Shaping a minibinder against an HTH cro/C1-type domain

The site on this HTH cro/C1-type domain-containing protein from Hyphomicrobiales poses a mixed chemical problem. A strand offers backbone groups for hydrogen bonding, a neighboring helix presents a largely nonpolar face, and charged loops flank both. A binder has to make up for the water it displaces from each surface. All structures and outcomes here are computed rather than measured, so read every effect on binding as a prediction.

Target sequence: MLTTGYQLAAARALIGMDQATLATLANVSADTIQSLEASKHEAIGGPVQSVKAVQTALEKEGVEFLNHGQPGVRLKNGAEGSGSITVEELTSENDE

Starting minibinder, 63 residues: MIVRLELEIGGGTLIIEIDAENFTESILSNLRDVMRDDFGLSPEETERALKKFVREIRKARAS

In silico complex, binder last:
């Protein structure tokens, strides 16, 4: 269940979606998305229908919201074809 | 296989999980940006967490 602003920001990062696009998909204003994310680690305090619409839109994109004692997000769906990811970019050990 | 990144940010913990096969450079870049810009993690904290996450993803994809 989507309960924190940080969950929302992380969900958008996982699918590469900006606030304006999410607003369109959830049929809410971009200002609404910004307000929800401003809750950060605290409970989201927006209209319940808006929060539900946002959560539903992200779930359709493959996001799952986690709350097993800690707020979380998971990206479940894979478009396949992401095979050999260049994980080397983060460490010089794998630099060519 | 699902790989988990646990972030300690502000006054709480945030869990990020992804199927290792879905991980892309774009997702990595997006996570780096949100951790730095929205979550307020230092460059060092961000890179350390992501390096560990990427290592686990490589391991999961190899298994």
């Amino acid at each position: 269940m989507l309960t924190t602003g940080y969950q929302l920001a992380a969900a958008r990062a996982l699918i590469g979606m900006d606030q304006a696009t999410l607003a369109t998909l959830a049929n809410v204003s971009a200002d609404t998305i910004q307000s929800l994310e401003a809750s950060k680690h605290e409970a989201i305090g927006g209209p319940v229908q808006s929060v539900k619409a946002v959560q539903t839109a992200l779930e359709k994109e493959g996001v799952e919201f986690l709350n097993h004692g800690q707020p979380g997000v998971r990206l479940k769906n894979g478009a396949e074809g992401s095979g050999s990811i260049t994980v080397e970019e983060l460490t010089s050990e794998n630099d060519e | 296989m699902i790989v988990r990144l646990e972030l300690e940010i502000g006054g709480g913990t945030l869990i990020i999980e992804i199927d290792a096969e879905n991980f892309t450079e774009s997702i990595l870049s997006n996570l780096r940006d949100v951790m730095r810009d929205d979550f307020g993690l230092s460059p060092e904290e961000t890179e350390r967490a992501l390096k560990k996450f990427v290592r686990e993803i490589r391991k999961a994809r190899a298994s």

At the start, I15 and E17 on the binder's second strand pair with the backbone of target P71, V73 and L75. The binder's first helix covers target Y6, A9, A13 and L14, and its second reaches target V87 and L90. This design is the first lead. Each mutant is built on the current lead and carries several changes, so explanations that single one out are inferences.

The first mutant combines L28->V, F39->L, L50->A and K51->Q; relative to the current lead, predicted binding deteriorates. On the binder's helices, positions 28, 50 and 51 all lose touch with target L90, though only L28 was packed against it. Binder L39 still meets target Y6. The pose shifts and packing on target I85 and V87 thins, suggesting that the shorter side chains support this loop less well.

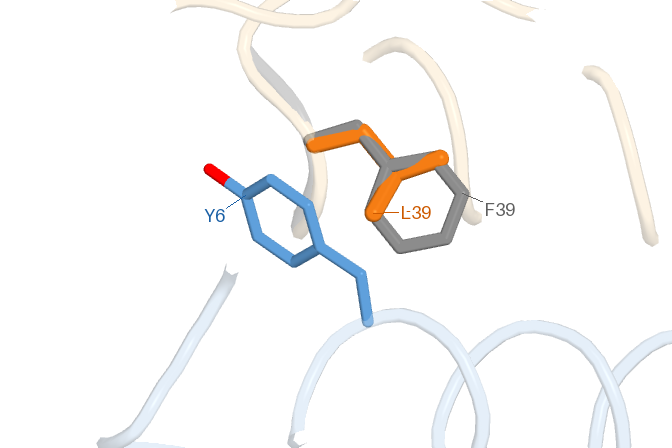
Binder F39->L beside target Y6, with the old side chain gray, the new one orange and the target residue blue. These views use one predicted model apiece and draw its polar contacts as dashes; the text goes by what most predictions agree on, which may be fewer bonds.

After T13->A and N22->Y, modeled binding is on par with that of the current lead. Binder A13, on the second strand, packs against target Q70 as threonine did. In the binder's loop, Y22 trades a hydrogen bond to the target K76 backbone for bonds to G78 and A79, and spreads along that stretch. The wider contact brings no evident gain, and the changes are dropped.

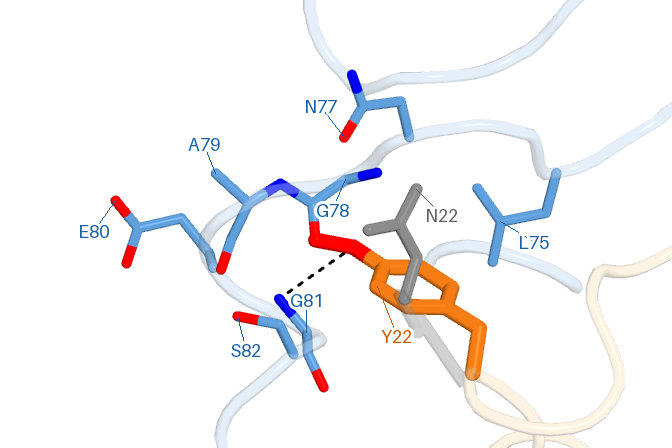
Binder N22->Y with target L75, N77, G78 and A79.

The mutant with G12->R, L14->F and V34->L is predicted to bind more tightly than the current lead. On the second strand, binder R12 reaches target H41, where glycine made no steady contact, and F14 keeps leucine's contacts with target Y6 and Q7 while adding A10, P71 and G72. On the first helix, binder L34 covers target A10 as well as A9 and A13. Larger nonpolar groups plausibly fill the room that these small target residues leave. All three changes carry forward.

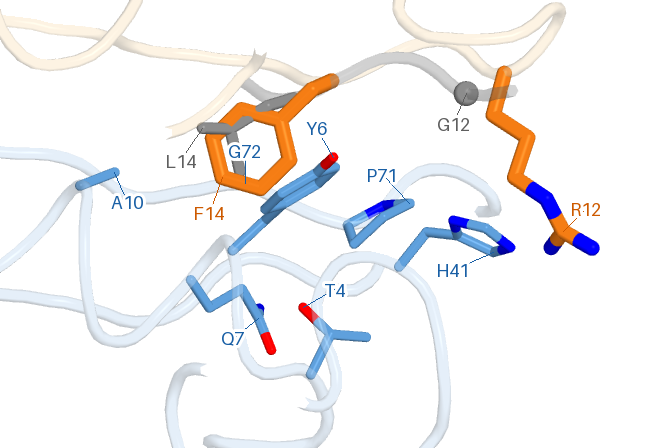
Binder L14->F and G12->R with target Y6, Q7, A10, H41, P71 and G72.

Predicted affinity for the mutant with F14->Y, D38->H, R55->F and I57->V goes down sharply. Binder Y14 touches target H41 but leaves Q7, A10 and G72, perhaps because its hydroxyl is hard to accommodate where phenylalanine sat. Binder H38, on the first helix, gains a backbone hydrogen bond to target Y6, while positions 55 and 57 have no steady target contact before or after.

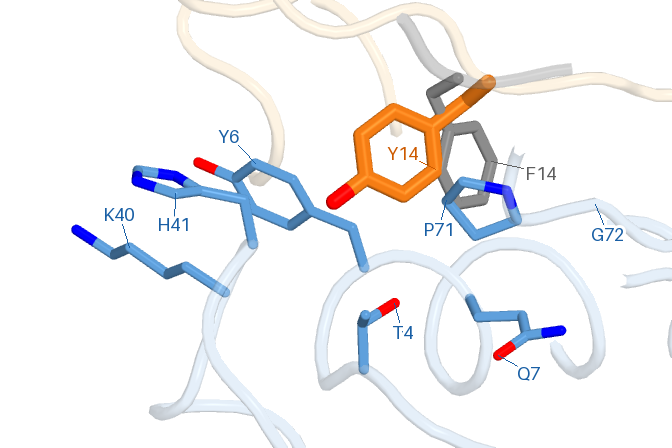
Binder F14->Y with target Y6, Q7, H41, P71 and G72.

Against the current lead, F23->V, K51->Y and K59->Y are predicted to leave binding about the same. Binder loop position 23 merely grazes the target with either side chain. On the second helix, Y51 picks up target E96 and Y59 finds no steady partner. These peripheral changes are not kept.

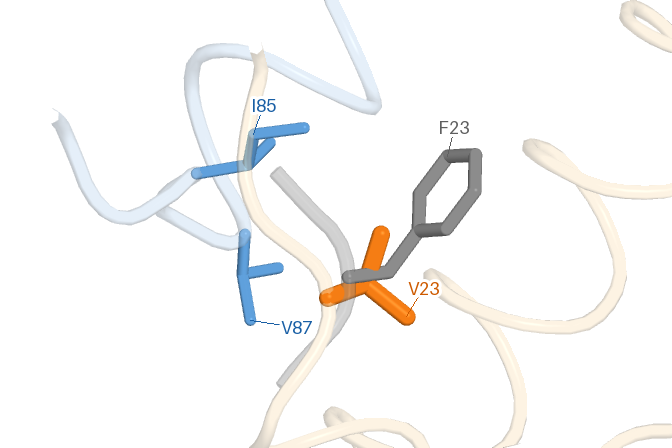
Binder F23->V with target I85 and V87.

With R12->F, L34->K and F39->L, modeled binding weakens greatly. Binder F12 and L39 retain their contacts with target H41 and Y6, respectively. Binder K34, however, loses target A9 and A10 and brings its positive charge near the target's own R12. Lost nonpolar packing together with charge repulsion is the likeliest cause.

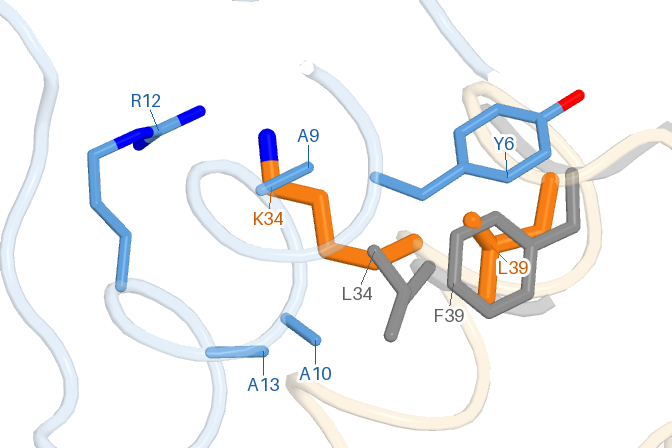
Binder L34->K and F39->L with target Y6, A9, A10, R12 and A13.

Next come G10->D, I18->V, N22->V and E44->T; relative to the current lead, predicted binding improves. Binder V22 exchanges asparagine's hydrogen bond for packing against target L75, K76 and N77, while the smaller V18 eases away from L75. Binder loop residue D10 brushes target Y6 and H41, and T44 stays off the interface. Elsewhere, binder R12 forms a salt bridge with target E42, and binder I2 meets target R74. The benefit may be spread over these adjustments, and all four changes join the lead.

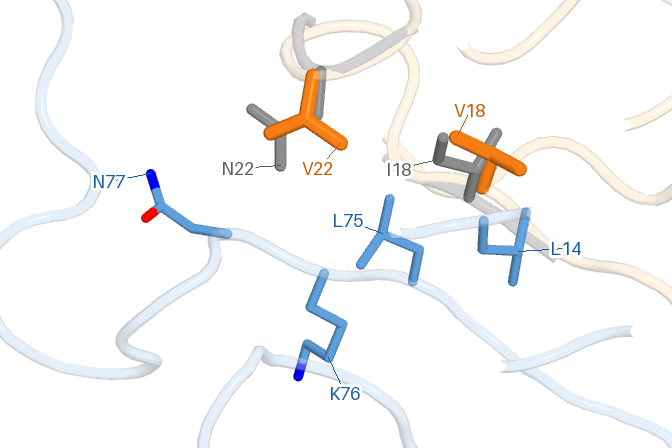
Binder N22->V and I18->V with target L14, L75, K76 and N77.

Computed binding after I15->Q and L31->Y is far worse than that of the current lead. Binder Q15 preserves the strand pairing and adds a hydrogen bond to the target Q70 backbone. On the first helix, Y31 keeps target L14, adds A13 and bonds to the backbone of A10. Yet binder L34 loses target A13, and the salt bridge to target E42 disappears. Burying polar groups and disturbing neighbors may cost more than the new bonds repay.

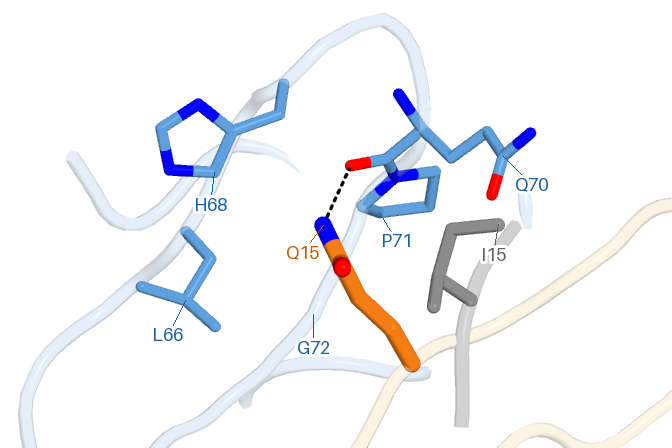
Binder I15->Q with target L66, Q70 and P71.

The mutant with R12->H, E21->K, I27->V and D38->N is expected to bind about as tightly as the current lead. Binder H12 keeps target H41 but loses the E42 salt bridge, and V27 loosens its contact with target L14. Binder K21 gains a backbone hydrogen bond with target G81, while N38 remains marginal. Gains and losses may cancel, and the lead stands.

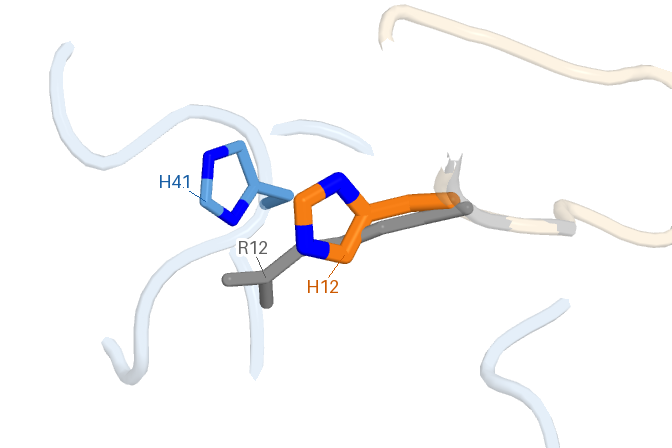
Binder R12->H beside target H41.

Predicted affinity falls steeply with R12->Y, E17->P and I27->V. Binder E17 supplied backbone hydrogen bonds to target V73 and L75 and a salt bridge to R74. Proline, lacking both an amide hydrogen and a charge, makes none of these, and the bond from binder D19 to target L75 goes too. Binder Y12 and V27 behave much like H12 and V27 in the previous mutant, which points to broken strand pairing as the main cost.

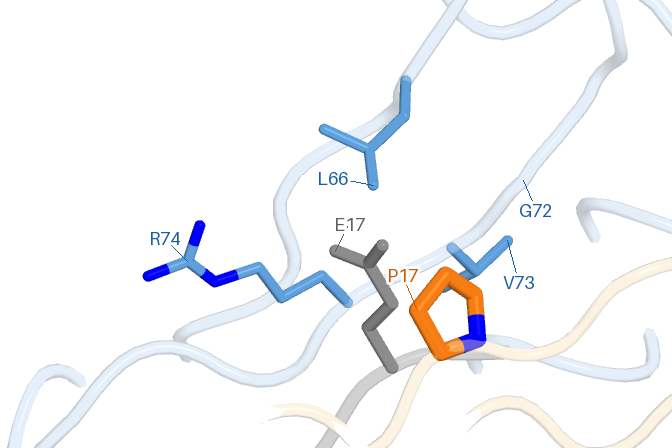
Binder E17->P with target L66, G72, V73 and R74.

Against the current lead, E17->M and D38->W are predicted to make a poorer binder. Binder M17 preserves the backbone bonds and packing but cannot form a salt bridge with target R74. The bulky W38 presses on target Y6, A9 and E37, where aspartate made little contact. The pose shifts and binder R12 loses its bridge to target E42, so either lost charge pairing or added bulk could be responsible.

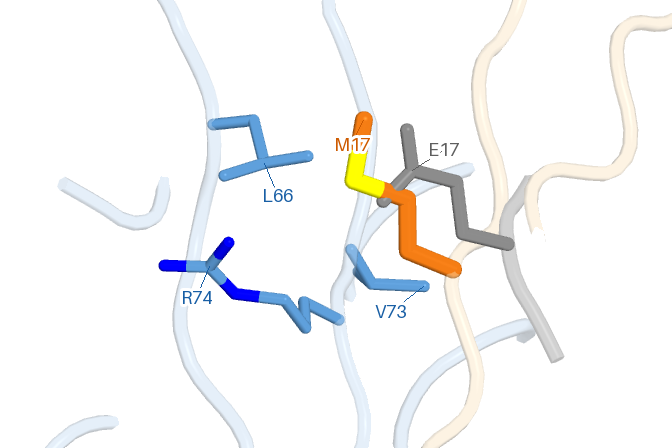
Binder E17->M with target L66, V73 and R74.

With I9->V and L34->V, computed binding weakens. Binder V9, on the first strand, still rests against target Y6, but V34 no longer reaches target A10. Since this reverses part of an earlier improvement, it supports the idea that leucine's reach matters, although the salt bridge to target E42 is also lost.

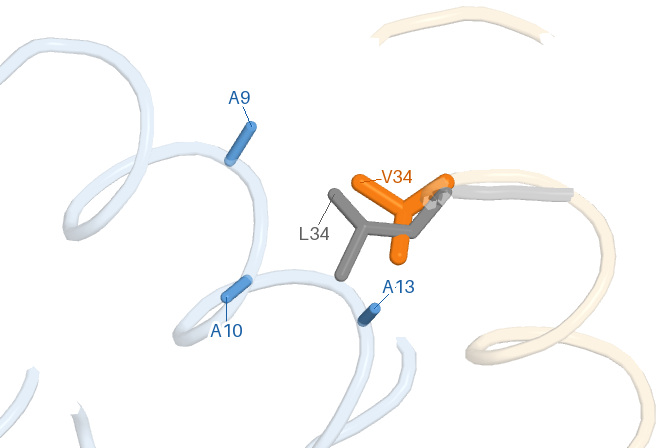
Binder L34->V with target A9, A10 and A13.

The next mutant pairs M1->S with D38->T; relative to the current lead, predicted binding improves. Binder position 1 makes no steady target contact in either form. T38 packs against target Y6, which aspartate only brushed. A small, neutral side chain with a methyl group plausibly suits that aromatic ring better than a carboxylate does. Both changes carry forward.

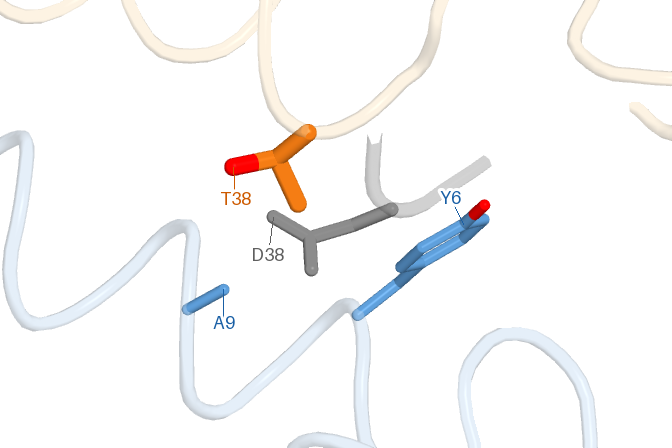
Binder D38->T with target Y6 and A9.

After E17->A, F23->I, R55->Q and R58->K, modeled binding is much worse than that of the current lead. Binder A17 keeps its backbone bonds but gives up target L66 and the salt bridge to R74. In the lead, binder F23 and R58 now pack against target L90, and R55 forms a salt bridge with target E93; their replacements largely let go. Two separate patches suffer, and both may contribute.

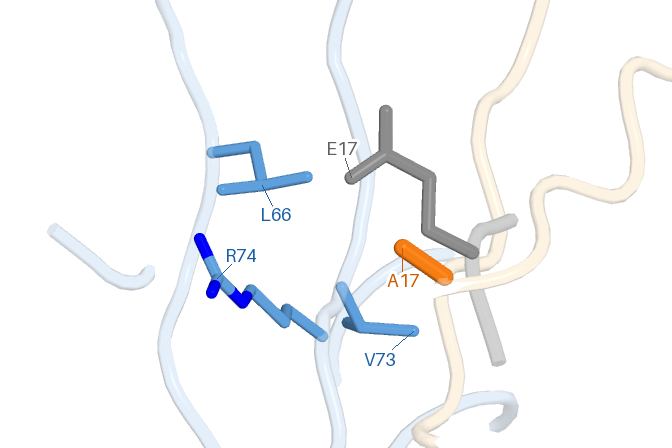
Binder E17->A with target L66, V73 and R74.

The mutant with R12->K, F14->W and N30->K is predicted to bind far less tightly than the current lead. Binder K12 still meets target H41, and W14 keeps all of phenylalanine's partners while adding target V73. On the first helix, K30 loses asparagine's hydrogen bond to the target A13 backbone. That loss or crowding by tryptophan could matter, but the contacts do not clearly explain so large a drop.

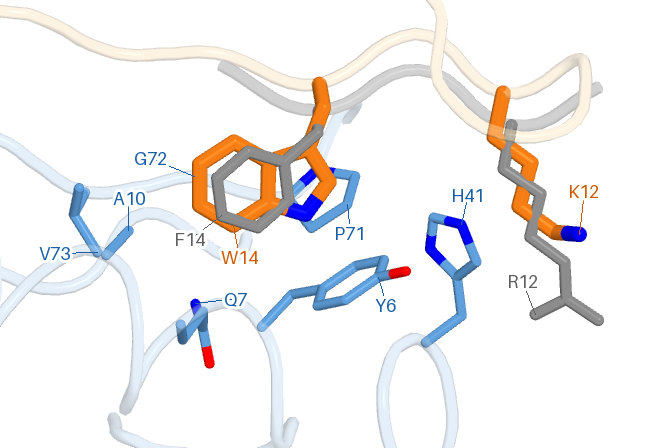
Binder F14->W and R12->K with target Y6, Q7, A10, H41, P71 and V73.

Predicted affinity for the mutant with I15->A and V18->Y drops a long way. Binder A15 retains the strand pairing, and Y18 packs against target L14 and L75, which valine only skimmed. However, binder I2, D19 and V22 lose their packing on target R74, K76 and L75, respectively. The large ring may displace its neighbors, and alanine may make the strand less stable.

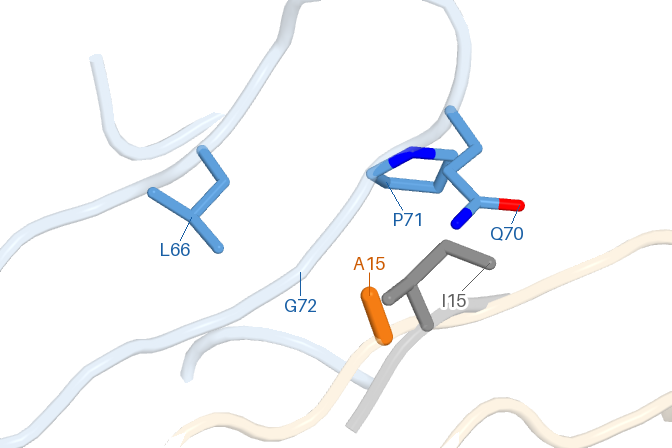
Binder I15->A with target L66, Q70, P71 and G72.

Against the current lead, D10->E, D19->E and F39->L are predicted to leave binding essentially unchanged. Binder E10 loses the hydrogen bond that aspartate now makes to target H41. E19 keeps its backbone bond with target L75 and its packing on K76, and L39 still covers target Y6. These conservative changes seem tolerated, but are not adopted.

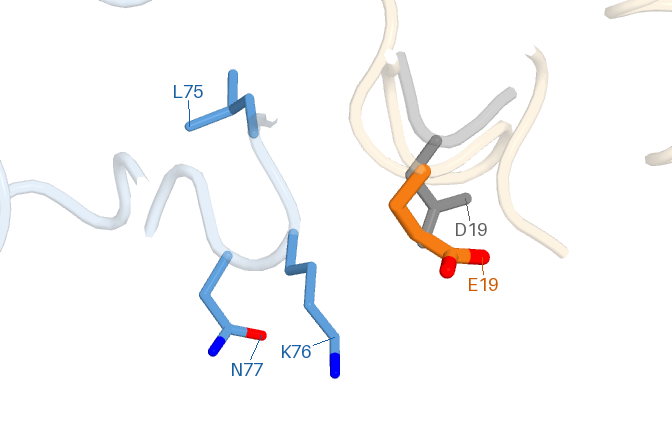
Binder D19->E with target L75, K76 and N77.

With F14->L and F39->G, modeled binding weakens severely. Binder L14 keeps target Y6 and Q7 but loses A10, P71 and G72, so it no longer spans the gap from helix to strand. G39 has no side chain to lay against target Y6 and may also loosen the binder's helix. Both losses probably leave nonpolar surface poorly covered.

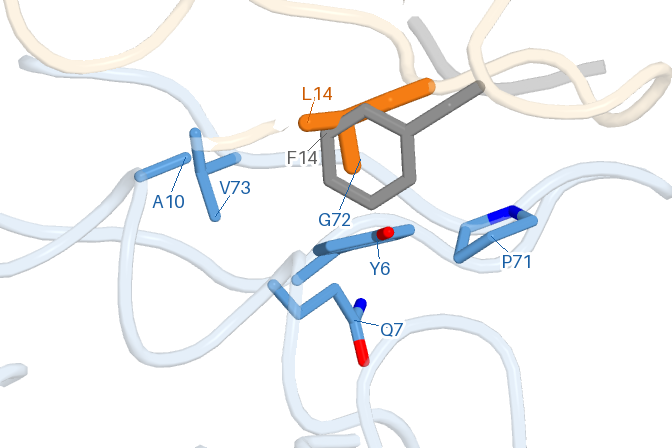
Binder F14->L with target Y6, Q7, A10, P71 and G72.

The best design overall is the lead carrying M1->S, G10->D, G12->R, L14->F, I18->V, N22->V, V34->L, D38->T and E44->T. It is predicted to bind far better than the starting design, and its interface is modeled with confidence.

Final sequence: SIVRLELEIDGRTFIIEVDAEVFTESILSNLRDLMRDTFGLSPTETERALKKFVREIRKARAS

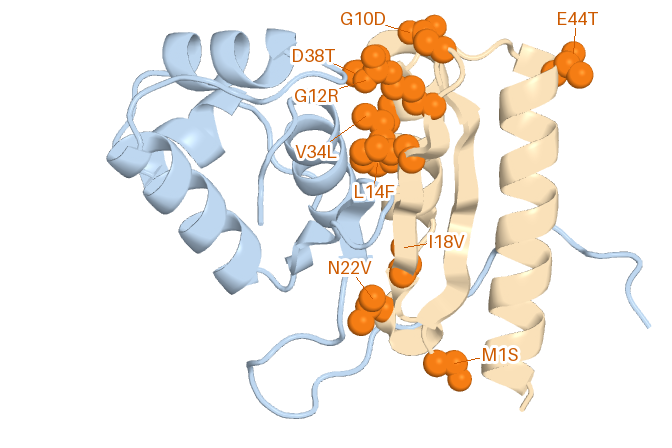
The final complex, with the target pale blue, the binder pale orange and side chains that differ from the start as orange spheres.

The predictions favor a binder strand whose positions 15, 17 and 19 pair with the backbone of target P71, V73 and L75. Along it, they favor isoleucine at 15, a compact nonpolar residue at 18, and glutamate at 17 to meet target R74. Against the target's helix, the preferred binder residues are phenylalanine at 14, leucine at 34 over the alanines, asparagine at 30 for the A13 backbone, and threonine at 38 with phenylalanine or leucine at 39 beside Y6. At the edges, binder R12 meets target H41, V22 covers target L75, and F23, R55 and R58 hold the target loop bearing L90 and E93.

The same predictions argue against proline in the pairing strand, loss of the charge at binder position 17, lysine or a shorter side chain at 34, and glycine at 39. Mutants with tyrosine, tryptophan or leucine at 14, or tyrosine at 18 or 31, also fare poorly, though always alongside other changes. Extra contacts alone often bring no predicted gain: this target appears to want side chains sized to fill its nonpolar surface while leaving the strand pairing intact.